User: The target is phosphoribosylglycinamide formyltransferase: MKQLAIFVSGGGSNFRKIHGAVQSGEIPARVALVVTDKPQCPAADYARDEGIDVMHYPAPDMEPPALLRALEQADIDFIILAGYLKLVPSEVVRAYPRAMLNIHPALLPAFGGQGYYGRRVHEAVIVSGAKVSGVSVHFVDEEYDHGPIVAQVVVPVRHDDTPDALAKRVLKQEHRLYSKVVAALCRGEVRWREDGVPYVEPPIMLQDITK

The starting minibinder is: MTYTIEDLSKMTPEERNAVLDELYELQFDSLMRMYYQMKRQGEDPELVAQLKKLIDYLEEEPIDRAEFFKLLVGFVEANGLTEKFNKALKEMAQ

Predicted structure:
Amino acid sequence: MKQLAIFVSGGGSNFRKIHGAVQSGEIPARVALVVTDKPQCPAADYARDEGIDVMHYPAPDMEPPALLRALEQADIDFIILAGYLKLVPSEVVRAYPRAMLNIHPALLPAFGGQGYYGRRVHEAVIVSGAKVSGVSVHFVDEEYDHGPIVAQVVVPVRHDDTPDALAKRVLKQEHRLYSKVVAALCRGEVRWREDGVPYVEPPIMLQDITK
Amino acid sequence: MTYTIEDLSKMTPEERNAVLDELYELQFDSLMRMYYQMKRQGEDPELVAQLKKLIDYLEEEPIDRAEFFKLLVGFVEANGLTEKFNKALKEMAQ
Repeated sequence: MKQLAIFVSGGGSNFRKIHGAVQSGEIPARVALVVTDKPQCPAADYARDEGIDVMHYPAPDMEPPALLRALEQADIDFIILAGYLKLVPSEVVRAYPRAMLNIHPALLPAFGGQGYYGRRVHEAVIVSGAKVSGVSVHFVDEEYDHGPIVAQVVVPVRHDDTPDALAKRVLKQEHRLYSKVVAALCRGEVRWREDGVPYVEPPIMLQDITK
Repeated sequence: MTYTIEDLSKMTPEERNAVLDELYELQFDSLMRMYYQMKRQGEDPELVAQLKKLIDYLEEEPIDRAEFFKLLVGFVEANGLTEKFNKALKEMAQ
């Protein structure tokens, strides 16, 4: 059974959806550890309520090797970044090649990189006049900004969207896409081109975009 | 910088909307924090269930910040939860 570590800093809506999919059997895995820089955040409360171990990291008296040791002791197969706002130490990234996912609420490479997080992404999309936004799930590797993208879904931008309206439309697709990608990863369905680009066949949710 | 429900209620609608746009995630996360604290402490199950319905609505529906504030304050004040919410807010802020 695959062991997941979920990294969160806040409300953890993607984490909560992923955990629901684990409990239903859609994701053949166990959430073994939740890592958070904010042990009082609602995601941590949810994890404790569900009997999931919570680790506070970064913490004032904790060094980066302690995180990697905790992940190894929990037999973590995959790391799922789900609204974690702190830097993941390079040694952890190197220890999890092709095994660490992140989700971004835009169609990468557009509207990505430093400074693009949360509401700022949706504001930038609207100000740009873009007619589409979306969700990108990508692997995290040593190459900065963005690792290779494994799945995307397109979300329309309406002429009268507020950032909040767009954010909620995008968030609904985040919840669907991330659970499906995590499931595919846990089933061993992610394949890799020789140039290092991951894919799943058939493409996740591209057939669903017209429904 | 945190604002209690009392602080927000003293502002004009325009001032309040600007603050709520800046602090939306903090306010929402504080409401969720209060929910989990009440659930864990075994407080009134009907009230806990009603709070969960409010949280789900606020998370899923595209409402503006003024309506968000009105629903949050209305629920919290009507049910005598102001101190609990302010405590959760203080914990989330630091």

Advisor: All structures and effects on binding discussed here are computed predictions, not measurements.

User: Explain what K39D + R40D + E60A in the binder does to binding.

Advisor: It is predicted to impair binding severely. In the starting design, binder Lys39 and Arg40 on helix 2 form salt bridges with target Asp49 and Asp45, respectively, while binder Glu60 only grazes the target. The candidate has no reliable bound pose. Aspartates facing aspartates probably repel, though no change is tested alone. The starting design remains the template.

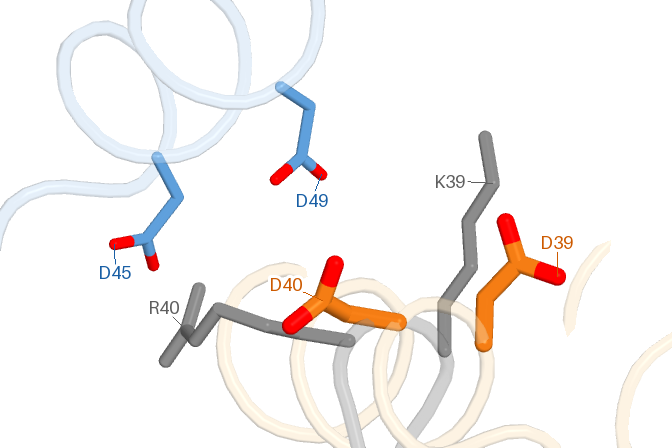
R40D and K39D beside target Asp45 and Asp49, with old side chains gray, new ones orange and target residues blue. The close-ups each come from a single predicted structure, whose polar contacts are dashed; the text counts only contacts that most of the models share.

User: Consider Y36I + E59Y. Does it raise, lower, or preserve binding?

Advisor: It lowers predicted binding sharply. Binder Tyr36 on helix 2 lies against target Asp45 and Tyr46, and binder Glu59 on helix 3 pairs with target Arg16. Isoleucine lacks the broad ring and tyrosine lacks the negative charge, which may be why the candidate cannot be placed with confidence.

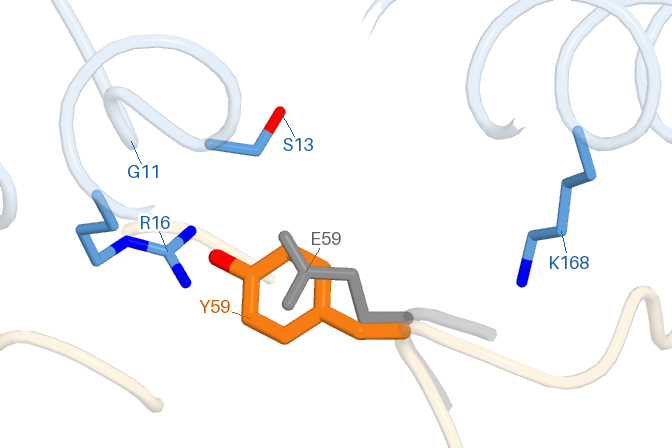
E59Y overlaid on the template's pose, near target Gly11, Ser13, Arg16 and Lys168.

User: Rank R33Q + Y36H + M92F against the template: which binds more strongly?

Advisor: The template, by a wide predicted margin. Binder Arg33 hydrogen-bonds to the backbone of target Gln40 and forms a salt bridge with target Asp45, while binder Met92 on helix 5 rests on target Cys41 and Pro42. No convincing complex emerges for the candidate. The lost charge, the smaller ring at binder position 36 or the rigid phenylalanine could each contribute.

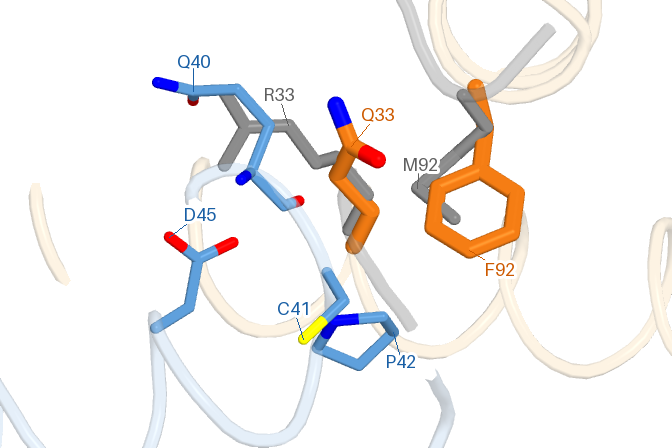
M92F and R33Q with target Gln40, Cys41, Pro42 and Asp45.

User: What happens to binding if we go with D21E + R33Y?

Advisor: Predicted binding gets weaker. On helix 2, binder Asp21 sits near the like charge of target Asp164, whereas the longer glutamate pairs with target Arg119, albeit near target Glu123. Binder Tyr33 still touches target Gln40 but gives up arginine's hydrogen bond and salt bridge, and binder Glu59 loses a backbone hydrogen bond with target Lys168. These losses seem to outweigh the gain.

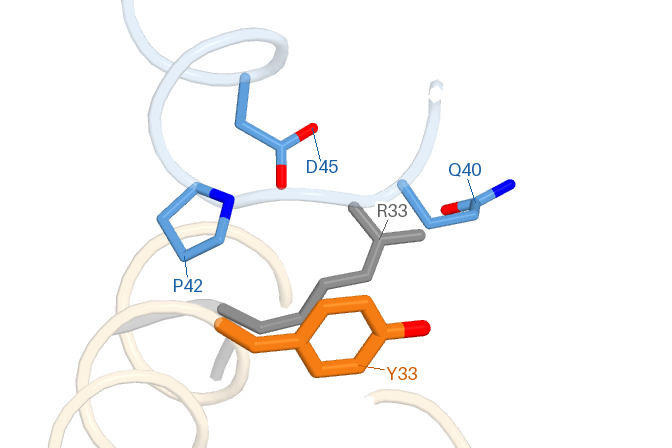
R33Y with target Gln40, Pro42 and Asp45.

User: Explain what E60Q + P62K does to binding.

Advisor: It is expected to impair binding greatly. Binder Pro62, in the loop after helix 3, sits against target Ala165, and binder Glu60 brushes target Lys168 and Lys172. The candidate's placement is uncertain. Removing an acid and adding a lysine near those lysines may be unfavorable, and losing proline may loosen the loop.

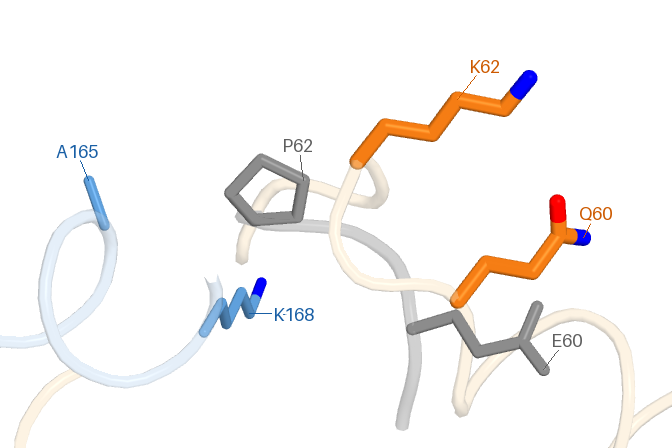
E60Q and P62K near target Ala165 and Lys168.

User: Consider E6Q + D29Y. Does it raise, lower, or preserve binding?

Advisor: It raises predicted binding. Binder Asp29 on helix 2 contacts only target Pro42, whereas tyrosine also covers target Gly10 and Gly11 and hydrogen-bonds to the latter's backbone. Glycines leave the backbone accessible to a flat ring, which plausibly explains the gain, even though binder Arg40 loses its salt bridge with target Asp45. Binder position 6 makes no lasting contact either way, but its effect is not isolated. This candidate becomes the template.

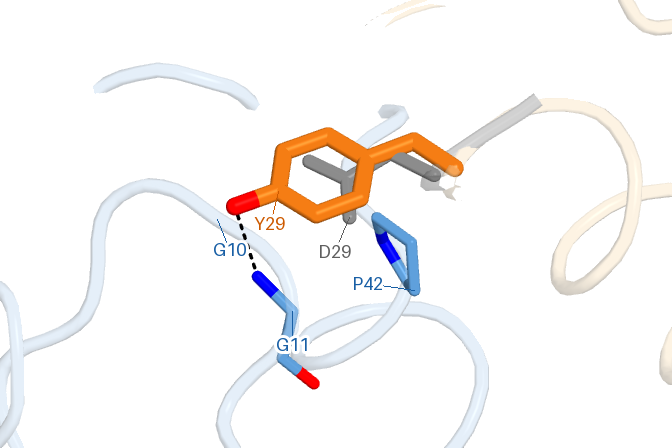
D29Y with target Gly10, Gly11 and Pro42.

User: Rank D21R + Y36W + K39E against the template: which binds more strongly?

Advisor: The template is predicted to bind far more strongly. Its Tyr36 and Lys39 both touch target Asp49, while the candidate finds no dependable pose. Glutamate likely turns the lysine's salt bridge into repulsion, tryptophan may be too bulky, and binder Arg21 would bring a positive charge near target Arg119.

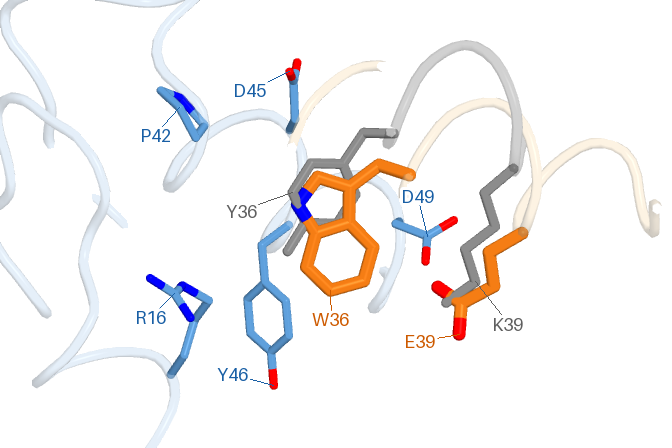
Y36W and K39E with target Asp45, Tyr46, Asp49 and nearby residues.

User: What happens to binding if we go with Y29I + R65L?

Advisor: Modelled binding gets weaker. Binder Ile29 keeps contact with target Pro42 but loses tyrosine's packing and hydrogen bond at the target's glycine loop. On helix 4, binder Arg65 pairs with target Asp164, whereas leucine makes no stable contact. Either loss could matter, and a new salt bridge between binder Arg40 and target Asp49 apparently fails to compensate.

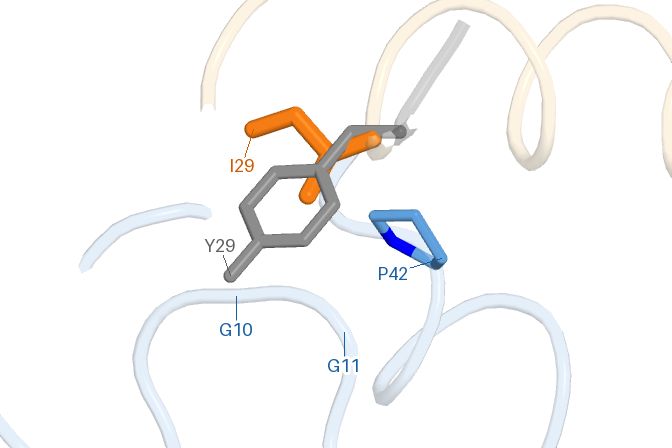
Y29I with target Gly10, Gly11 and Pro42.

User: Explain what T4S + A88I does to binding.

Advisor: It enhances predicted binding. Neither binder position 4, in a loop near the N-terminus, nor position 88, on helix 5, consistently touches the target before or after, so the contacts do not explain the gain. Both changes join the template.

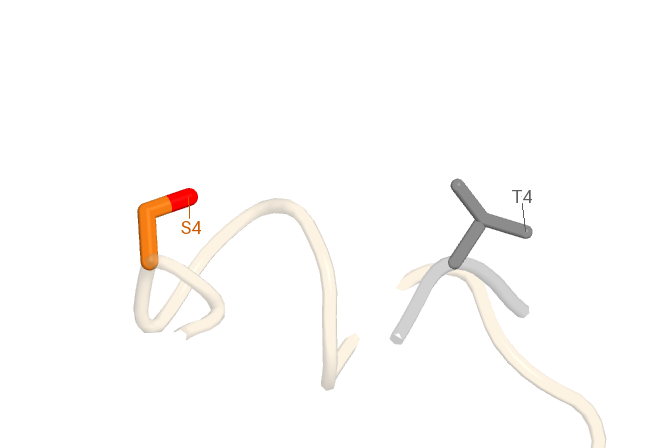
T4S, with the earlier binder overlaid on the candidate's pose and no target residue close enough to draw.

User: Consider M32Q + Q41N. Does it raise, lower, or preserve binding?

Advisor: It lowers computed binding. Binder position 32 on helix 2 touches target Pro42 as either methionine or glutamine, and binder position 41 has no steady contact in either form. Binder Asp21 even gains a salt bridge with target Arg119. The contacts offer no clear cause, though a polar amide may suit proline's nonpolar ring less well than methionine does.

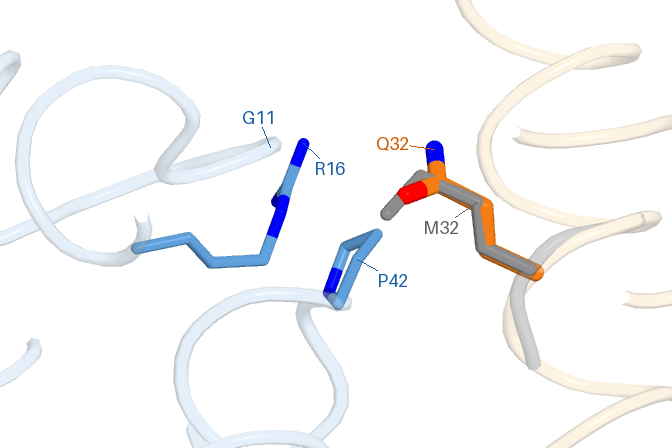
M32Q with target Gly11, Arg16 and Pro42.

User: Rank R33K + Y36N + E59K against the template: which binds more strongly?

Advisor: The template is far stronger in the predictions, and the candidate has no well-defined bound position. Binder Lys59 would face target Arg16, probably replacing a salt bridge with repulsion. Binder Lys33 keeps its charge but has fewer hydrogen-bond donors than arginine, and binder Asn36 offers no ring to lay against target Tyr46.

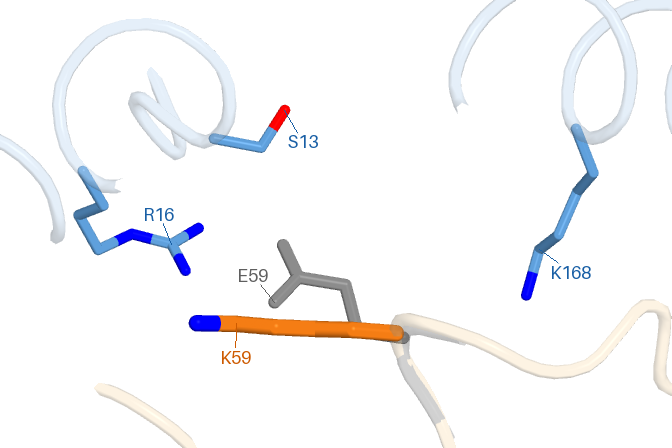
E59K overlaid on the template's pose, near target Ser13, Arg16 and Lys168.

User: What happens to binding if we go with M32Q + K70D?

Advisor: Predicted binding gets much weaker. Binder Gln32 again keeps methionine's contact with target Pro42, and binder position 70 on helix 4 engages the target with neither side chain. Both candidates containing M32Q fare worse, which casts suspicion on it, but the contacts do not explain the larger drop here.

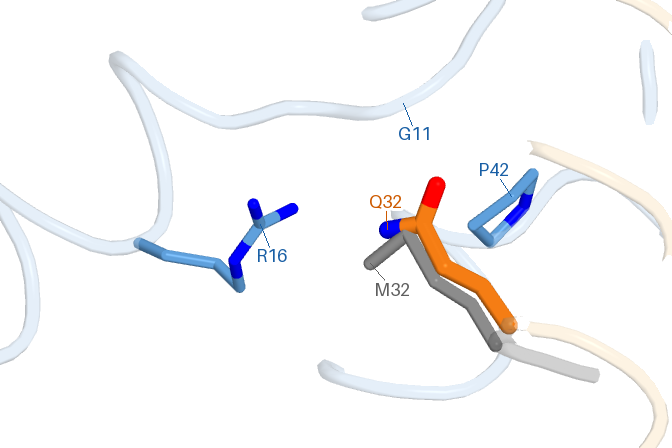
M32Q in this candidate, beside target Gly11, Arg16 and Pro42.

User: Explain what Y29D + M32L does to binding.

Advisor: It is predicted to impair binding heavily. Binder Asp29 retains the hydrogen bond to target Gly11 and contact with target Pro42, but no longer covers the glycines, suggesting that tyrosine's ring matters beyond its hydrogen bond. Binder Leu32 still touches target Pro42, though its branched shape may fit less well. Binder Tyr36 also loses contact with target Asp49.

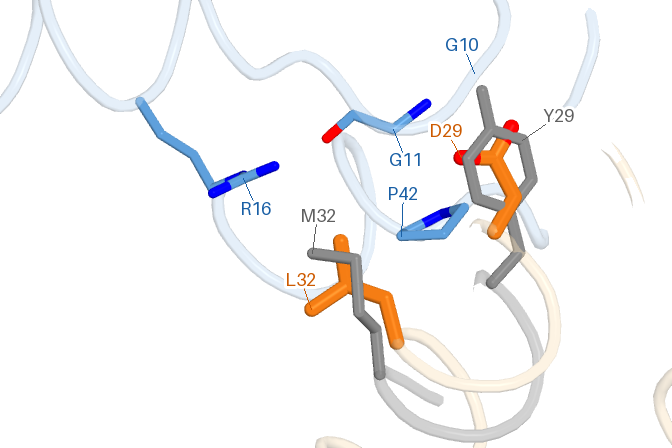
Y29D and M32L with target Gly10, Gly11, Arg16 and Pro42.

User: Consider P62F + I63V + D64T. Does it raise, lower, or preserve binding?

Advisor: It raises modelled binding. In the template, binder Pro62 only skims target Lys168, whereas phenylalanine lies across target Asp164, Ala165 and Lys168. Alanine's methyl group and lysine's hydrocarbon stem plausibly make a good seat for the ring. Binder Asp21 also gains a salt bridge with target Arg119, and binder Glu60 a backbone hydrogen bond with target Lys172. Binder positions 63 and 64 make no persistent contact but may help shape the loop. All three changes enter the template.

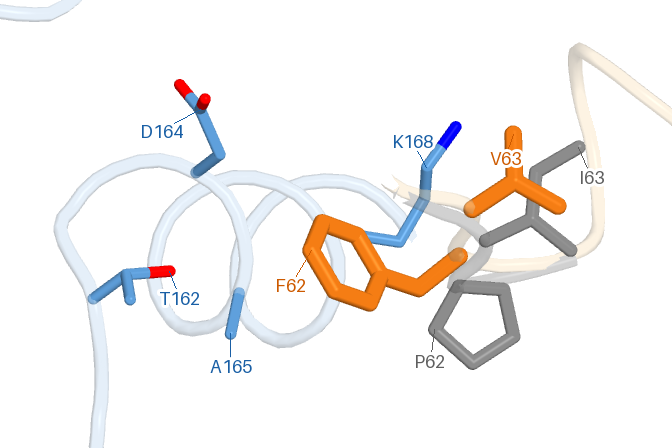
P62F and I63V with target Thr162, Asp164, Ala165 and Lys168.

User: Rank R33H + Y36R against the template: which binds more strongly?

Advisor: The template is expected to bind much more strongly. Binder His33 hydrogen-bonds to target Asp45 but loses arginine's salt bridge there and its contacts with target Gln40. Binder Arg36 still lies against target Asp45 and Tyr46 and, along with binder Arg40, pairs with target Asp49, while binder Lys39 loses that partner. The new salt bridges seem a poor substitute for the original arrangement.

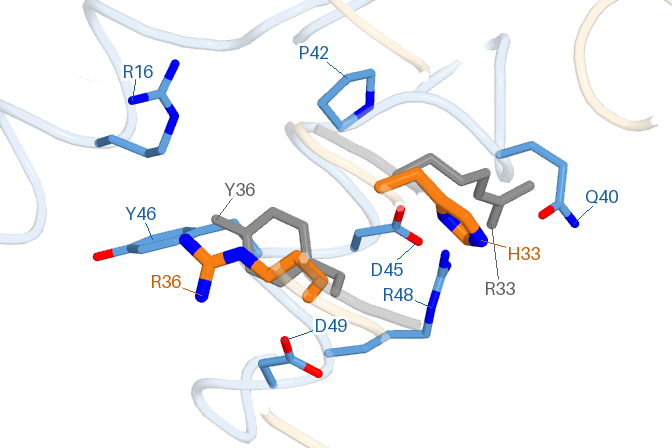
Y36R and R33H with target Gln40, Asp45, Tyr46, Asp49 and nearby residues.

User: What happens to binding if we go with Y36F + E59K + E61R?

Advisor: Predicted binding falls steeply, with no trustworthy pose. Binder Glu59 pairs with target Arg16, and binder Glu61 lightly touches target Lys168, so making both positive probably causes repulsion. Phenylalanine removes only the hydroxyl of binder Tyr36, an effect that cannot be separated from the charge reversals.

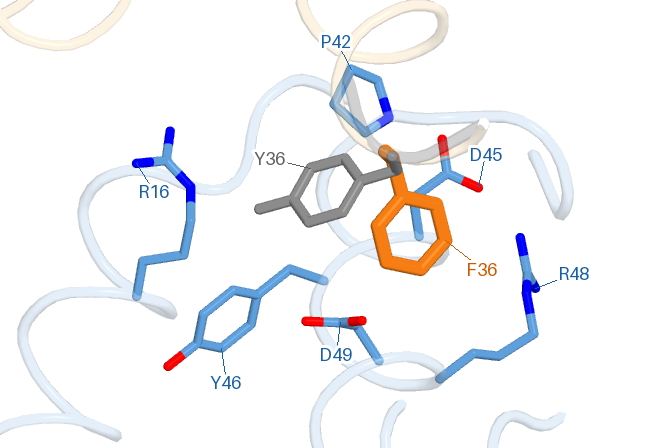
Y36F overlaid on the template's pose, near target residues including Asp45, Tyr46 and Asp49.

User: Which design is best overall?

Advisor: The one carrying T4S + E6Q + D29Y + P62F + I63V + D64T + A88I. It has a confidently modelled interface and is predicted to bind far better than the start.

Its sequence is: MTYSIQDLSKMTPEERNAVLDELYELQFYSLMRMYYQMKRQGEDPELVAQLKKLIDYLEEEFVTRAEFFKLLVGFVEANGLTEKFNKILKEMAQ

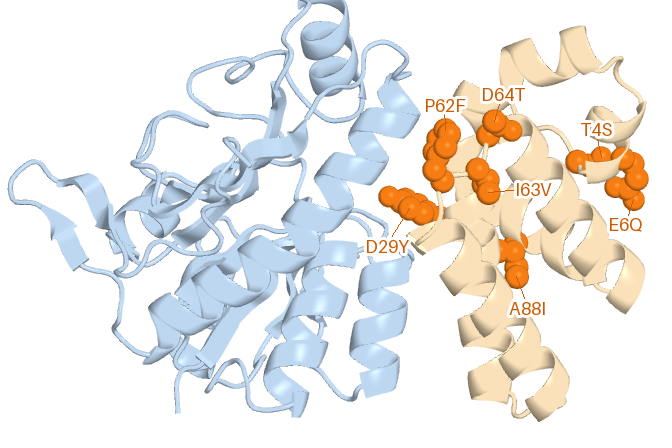
The whole final complex, with the target pale blue, the binder pale orange and side chains that differ from the start as orange spheres.

User: What does this target want from a binder?

Advisor: The predictions favor aromatic rings at two patches: binder Tyr29 over target Gly10, Gly11 and Pro42, and binder Phe62 against target Asp164, Ala165 and Lys168. Along binder helix 2, they also favor flexible, nonpolar Met32 on target Pro42, and Tyr36 against target Asp45, Tyr46 and Asp49.

Complementary charges surround that packing. Binder Arg33, Lys39 and Arg65 meet target Asp45, Asp49 and Asp164, respectively, while binder Asp21, Glu59 and Glu60 meet target Arg119, Arg16 and Lys17.

Because the changes come in groups, each position's preference is an inference. With that caveat, the predictions argue against acids facing target Asp45 and Asp49, positive charges near target Arg16 and Lys168, removing the ring of binder Tyr29, and replacing binder Met32, Arg33 or Tyr36.